How can a small protein grip a surface where exposed aromatic rings lie among charged side chains? Covering the rings shelters them from water, but any charge buried along the way needs a new partner. That is the problem posed by this site on guanylate kinase from Mycoplasmatota.

Target sequence: MGSRKLGKLFIISGPSGVGKGAIIERLLSNKELNLIFSISHTTRSRRSNEVDGVNYFFITKEQFRLNIESGKMLEYAQFFDNYYGTSKEWVENRLREGRNVLLEIETIGFKQMLEKKIDLVSIFIAPPSMQELEDRLKNRGTESGQDVKIRLEKATSEMEDSALFQHVVVNDILEDAVREIEGIFLSQVLNEN

Starting minibinder, 63 residues: ITLERLRRVFRRYGDSDGDEDALEDFRDTFENDGEPEDLDSMPDEDLGEMLIAFYRAWLWFHP

A model of the two together, with the target as the first chain:
């Protein structure tokens, strides 16, 4: 039994409506990438239609706070009375098993990870233009007015932070964006140095 | 409070269907996980303002 090469942590971020979900689905289905999607930890109550270890890892507030104090969170945030975050231990265990971890997070969570100097590969998925993004949000059929405005305001802030990412990939044609990201991931997985 | 009312209010003040998870989180936050609010007696305009403020914050934590 030979030594196993450690997996890589891959970060994907980008604004709502840019097509992240479709890209992630395609990346996860590509067995050559050996990806596992990261599952967040939360302190909110599990809903009846949710499964622990699938939607979230549901833990207590006390346990989450101990994880924060012990440096066991790669990134976390508090939303009202609940915490959400990414477990360092869970991610590192997958990497030690040789799995590559795909983590979808907001740019705020990514900034926390940058402060920790974690070995990672980061991708920001951008729209071809803000006008194209607005059109995509409106073309979902029911979104206009206030919801679109809120999402575009968030997207503007996210686009300003795209410069923090190692790679920016424009999603104009899905197949082209997927191919570009696959190339980046494979170069990192196959790169011996 | 019912998800049907929250959907109707969000459609009126957010101009969309919103996000089912966001609506459920709103209800859980203000009825189940924190101090209860009397949302049933709250006028739609006040509820809508509260719901939109919640939704704006919610989007930053739920991509």
């Amino acid at each position: 039994m030979g030594s196993r090469k450690l997996g890589k942590l891959f970060i994907i971020s980008g604004p709502s409506g840019v097509g992240k979900g479709a890209i992630i689905e395609r990346l996860l289905s590509n067995k050559e990438l050996n990806l596992i999607f990261s599952i967040s930890h939360t302190t909110r109550s599990r809903r009846s239609n949710e499964v622990d270890g699938v939607n979230y890892f549901f833990i207590t507030k006390e346990q989450f706070r101990l994880n924060i104090e012990s440096g066991k969170m790669l990134e976390y945030a508090q939303f009202f009375d609940n915490y959400y975050g990414t477990s360092k231990e869970w991610v590192e265990n997958r990497l030690r098993e040789g799995r590559n971890v795909l983590l979808e997070i907001e740019t705020i969570g990514f900034k926390q990870m940058l402060e920790k100097k974690i070995d990672l590969v980061s991708i920001f998925i951008a729209p071809p233009s803000m006008q194209e993004l607005e059109d995509r949000l409106k073309n979902r059929g029911t979104e206009s007015g206030q919801d679109v405005k809120i999402r575009l305001e968030k997207a503007t802030s996210e686009m300003e932070d795209s410069a923090l990412f190692q790679h920016v990939v424009v999603n104009d044609i899905l197949e082209d964006a997927v191919r570009e990201i696959e190339g980046i991931f494979l170069s990192q997985v196959l790169n011996e140095n | 409070i019912t998800l049907e009312r929250l959907r109707r209010v969000f459609r009126r003040y957010g101009d969309s269907d919103g996000d089912e998870d966001a609506l459920e989180d709103f209800r859980d936050t203000f009825e189940n996980d924190g101090e209860p609010e009397d949302l049933d007696s709250m006028p739609d305009e006040d509820l809508g303002e509260m719901l939109i403020a919640f939704y704006r914050a919610w989007l930053w934590f739920h991509p």

All structures and binding effects here are computed, and none has been tested at the bench. Each variant is built on the best design so far, called the baseline.

## Position 56

Q: Does R56→V reduce the binder's affinity?

A: Yes, predicted affinity falls. In binder helix 3, arginine touches target I150 and forms a salt bridge with target E153. Valine keeps only the I150 contact, so the lost charge pair probably contributes. The baseline stays.

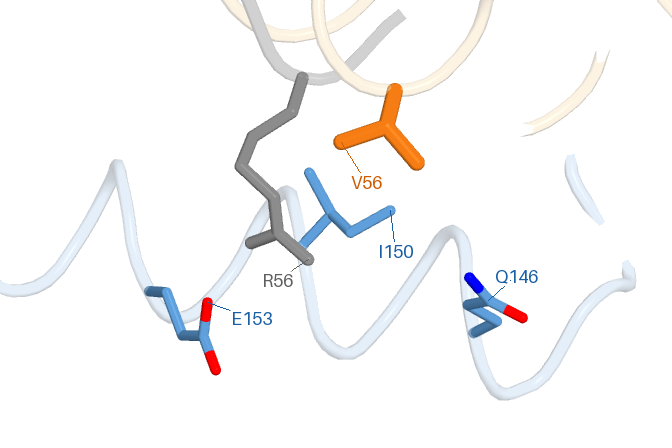
R56→V, with the old side chain gray, the new one orange, and target Q146, I150 and E153 blue. These views use one predicted model apiece and draw its polar contacts as dashes; the text goes by what most predictions agree on, which may be fewer bonds.

## Three rings in helix 3

Q: What do Y55→W, W58→I and F61→M do to target engagement?

A: Engagement is predicted to be far weaker. In the baseline, Y55 hydrogen-bonds to target D147 and R151, while W58 and F61 lie against target F79. The variant cannot be placed reliably, so no single edit can be blamed.

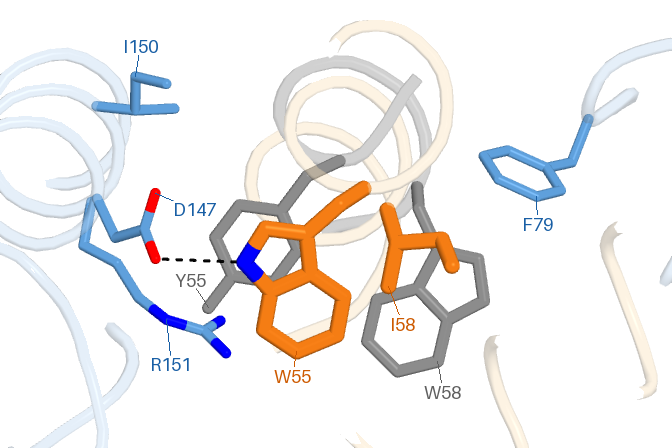
Y55→W and W58→I near target F79, D147, I150 and R151.

## Positions 15 and 59

Q: Is the variant with D15→G and L59→Y better, worse or the same for binding?

A: Worse, by prediction. The binder's loop residue D15 hydrogen-bonds to the backbone of target Q146, and its L59 rests against target R151 and K154. The variant's placement is uncertain, leaving the cause open.

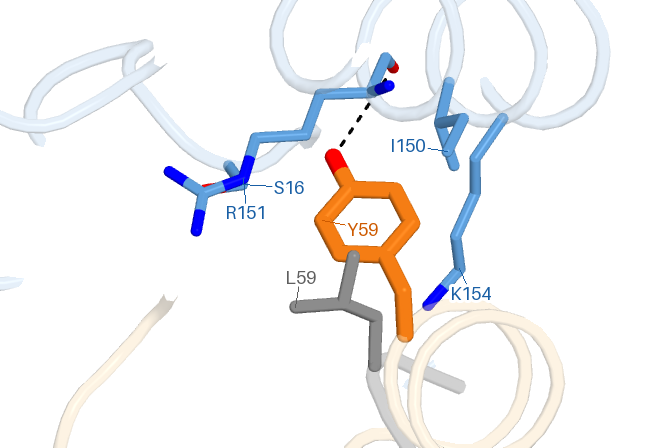
L59→Y near target S16, I150, R151 and K154.

## Position 19

Q: Does D19→H reduce affinity?

A: No, modelled affinity rises, and the edit is kept. The loop aspartate has no stable partner, whereas histidine touches and hydrogen-bonds to target E143. Replacing an acid with a hydrogen-bond donor plausibly suits that carboxylate. The binder also shifts, and its D28 gains hydrogen bonds to target S45 and N82.

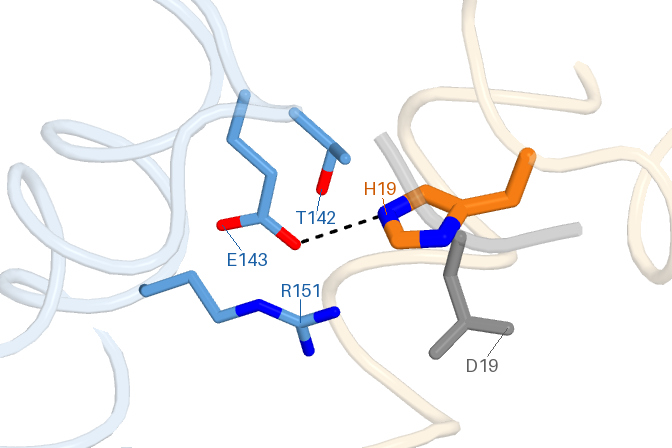
D19→H near target T142, E143 and R151.

## Three loop positions

Q: What follows for engagement from E35→R, E37→L and H62→F?

A: Stronger engagement is expected, and all three join the baseline. Binder positions 35 and 37 make no lasting contact before or after. Histidine 62 touches target F79, while phenylalanine also reaches target Y84. Broader aromatic packing is a likely contributor, though the edits are not separated.

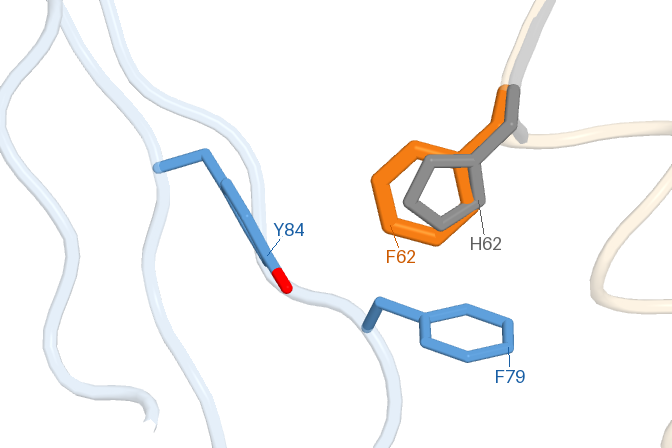
H62→F beside target F79 and Y84.

## Positions 54, 57 and 58

Q: Do F54→R, A57→V and W58→I leave binding better, worse or the same?

A: Predicted binding is far worse, with no dependable model of the complex. Binder F54 covers target F79 and F80, A57 grazes both, and W58 meets F79. Removing two rings and putting a charge beside this oily patch may explain the loss.

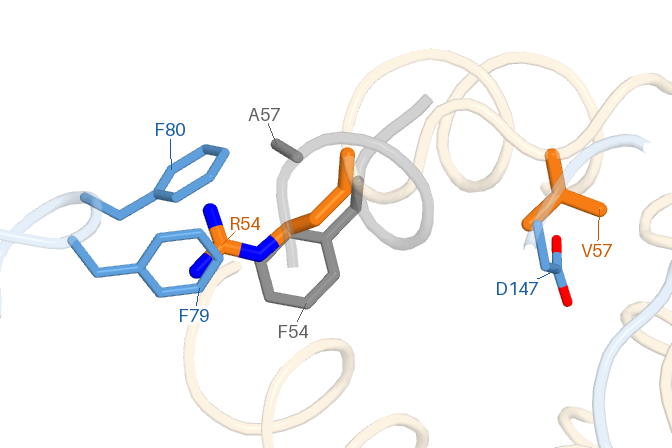
F54→R and A57→V, overlaid on the baseline pose, near target F79, F80 and D147.

## Arginine at 16

Q: Does the binder edit S16→R reduce affinity?

A: No, computed affinity seems steady, so serine stays. This loop position trades a hydrogen bond to target D147 for a salt bridge, while binder Y55 loses its own hydrogen bond to D147. Gain and loss may cancel.

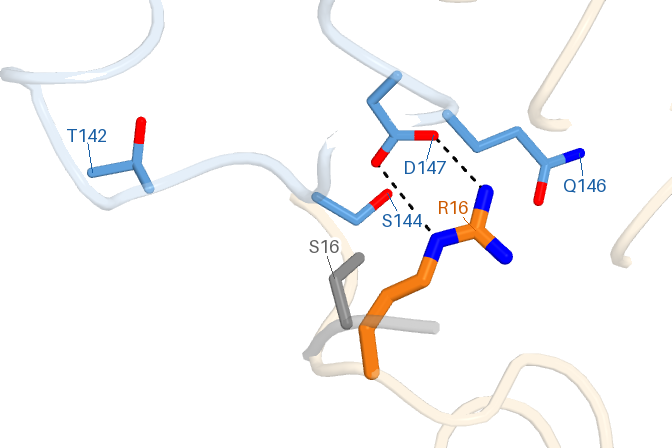
S16→R near target T142, S144, Q146 and D147.

## Positions 41, 60 and 63

Q: How does engagement respond to S41→G, W60→F and P63→R?

A: It is predicted to weaken, and the baseline stands. Binder position 41 has no regular contact either way. The smaller ring at 60 keeps target K154 but exchanges E153 for I150. Proline 63 only brushes the target; arginine adds a backbone hydrogen bond to target S16 but presses against the like-charged target R151. Binder L59 and F62 lose their backbone hydrogen bonds to R151, suggesting that repulsion disturbs this corner.

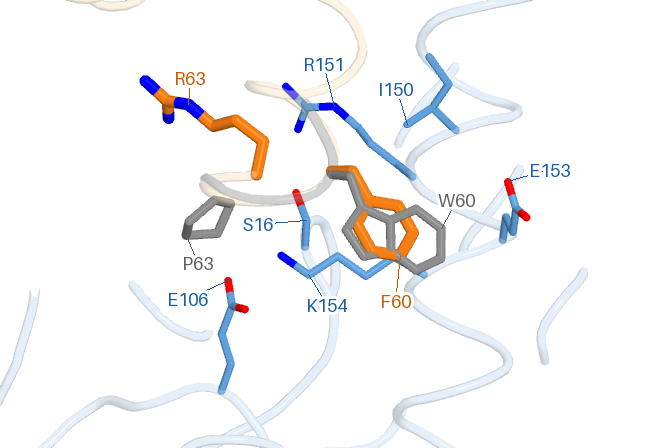
P63→R and W60→F near target S16, I150, R151, E153 and K154.

## Positions 24, 59 and 61

Q: Is the variant with E24→R, L59→Q and F61→D better, worse or the same?

A: Far worse for predicted binding, and no convincing placement emerges. Binder E24 pairs with target R47, L59 touches target D147 and I150, and F61 spans target A77, Q78, F79 and Y84. Reversing a paired charge could hurt, as could making either nonpolar side chain polar.

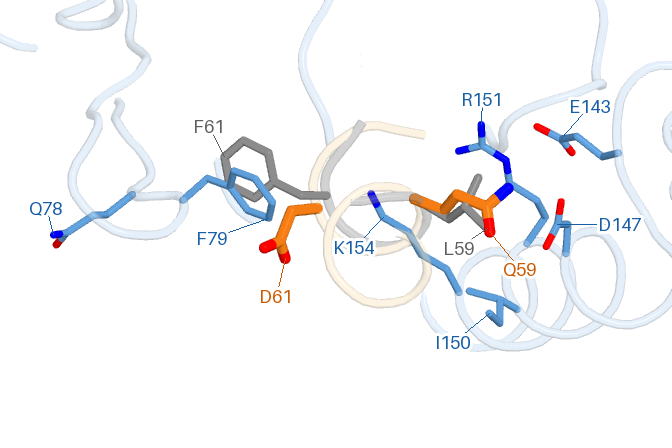
F61→D and L59→Q, overlaid on the baseline pose, near target Q78, F79, D147, I150 and R151.

## Position 60

Q: Does W60→Y reduce affinity?

A: No, predicted affinity is about level, and tryptophan stays. Tyrosine touches target I150 instead of E153 but preserves the packing and backbone hydrogen bond with target K154. Either ring seems adequate.

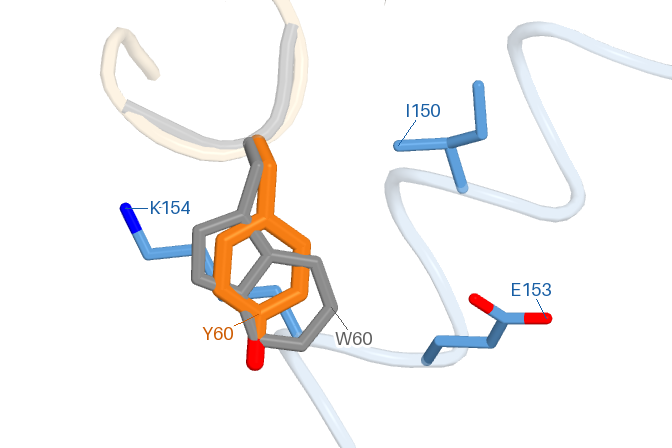
W60→Y beside target I150, E153 and K154.

## Positions 16 and 29

Q: What happens to engagement when S16→R comes with T29→I?

A: Modelled engagement strengthens, and both edits carry forward. In binder helix 2, threonine touches only target F80, while the larger, nonpolar isoleucine also reaches F79. Binder R16 pairs with target D147 and lies along S144 and Q146. Since S16→R alone makes little difference, isoleucine probably supplies the gain, perhaps in cooperation with arginine.

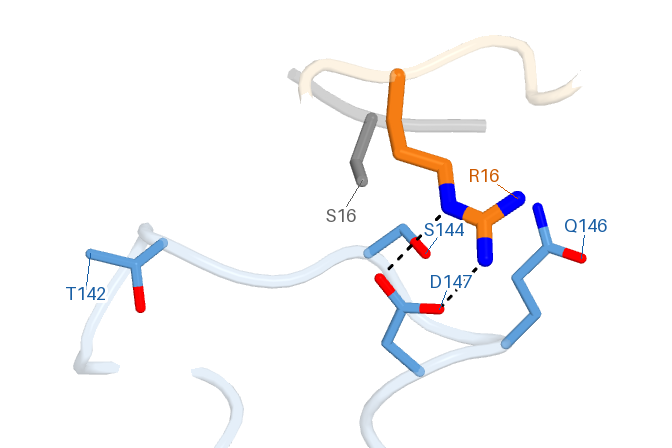
S16→R beside target T142, S144, Q146 and D147.

## Methionine at 16

Q: Is R16→M better, worse or the same as the baseline?

A: Worse for computed binding, so arginine remains. Methionine still touches target S144 and Q146 but cannot form the salt bridge with D147, and binder H19 loses its hold on target E143. A long side chain without a polar tip apparently falls short here.

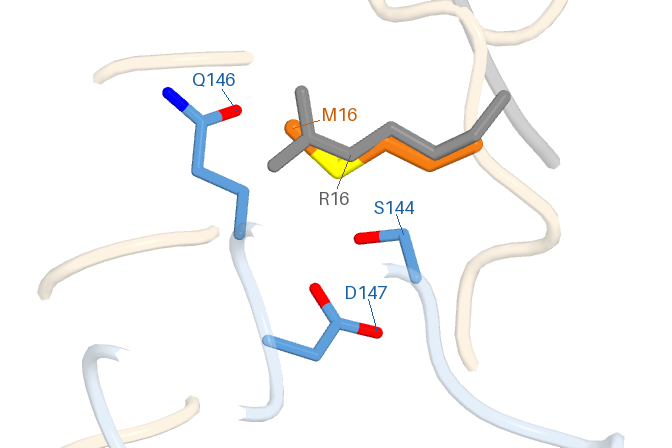
R16→M near target S144, Q146 and D147.

## Position 3

Q: Does L3→M reduce affinity?

A: No, expected affinity holds steady, and leucine stays. Neither side chain makes a persistent target contact from binder helix 1, which fits the lack of effect.

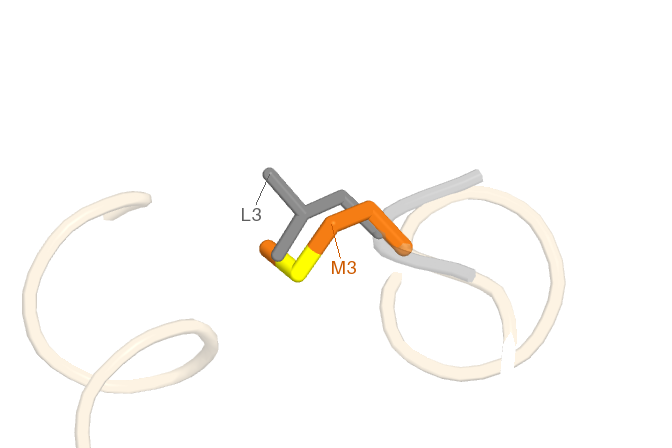
L3→M, with no target residue near enough to draw.

## Positions 18, 33 and 45

Q: What is the consequence of G18→A, D33→G and E45→A for engagement?

A: Stronger engagement is predicted, and all three are kept. Binder positions 18 and 45 have no consistent contact in either form. The loop residue D33 pairs with target K61 but sits near the acidic target D81; glycine gives up both the attraction and the repulsion. Binder D28 gains a hydrogen bond to target S45, while binder R35 loses a salt bridge with D81. These mixed changes do not clearly explain the gain.

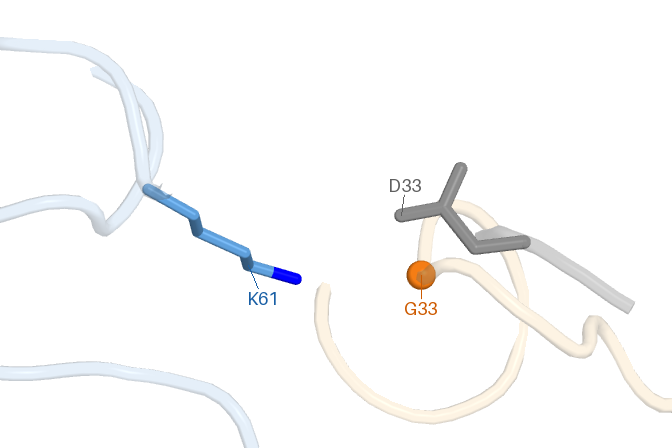
D33→G beside target K61.

## Positions 29 and 62

Q: Is the variant with I29→T and F62→H better, worse or the same?

A: Far worse for predicted binding, so the baseline stays. Restoring these starting residues costs position 29 its contact with target F79, and position 62 its contact with target Y84. The pair appears important for covering the aromatic patch, though their shares are unresolved.

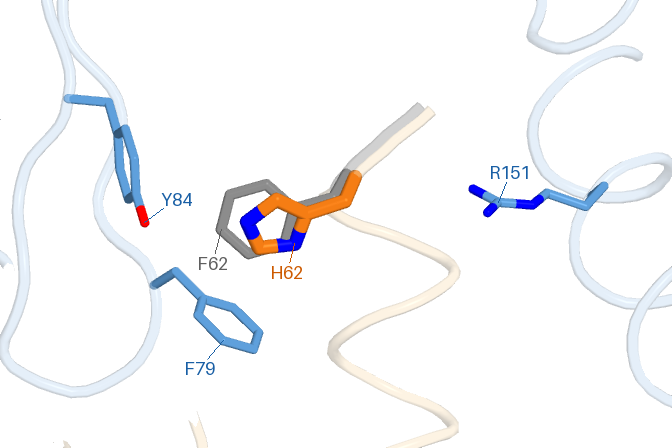
F62→H near target F79, Y84 and R151.

## The resulting design

The best design carries S16→R, G18→A, D19→H, T29→I, D33→G, E35→R, E37→L, E45→A and H62→F, and is predicted to bind far better than the start.

Final sequence: ITLERLRRVFRRYGDRDAHEDALEDFRDIFENGGRPLDLDSMPDADLGEMLIAFYRAWLWFFP

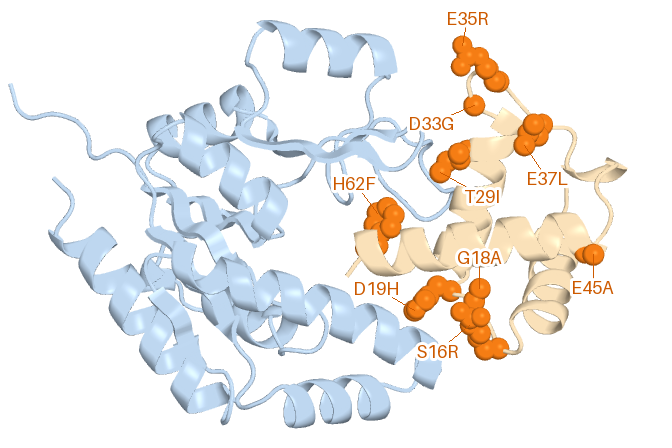
The final complex, with the target pale blue, the binder pale orange, and side chains that differ from the start as orange spheres.

The predictions favor broad nonpolar cover over target F79, F80 and Y84, supplied by binder I29 and the rings of F30, F54, W58, F61 and F62. Beside these, binder L59 meets target I150, and tryptophan or tyrosine at 60 lies against target K154.

Around that core, they favor complementary polar groups: histidine at 19 for target E143, arginine or serine at 16 for target D147, and arginine over valine at 56. Binder acids at 21, 24 and 25 pair with target R47, though none is tested alone. The models argue against losing the polar group at 16 and, on the evidence of combined edits, against stripping rings from helix 3, placing charges on the aromatic patch, or bringing positive side chains up to target R47 or R151.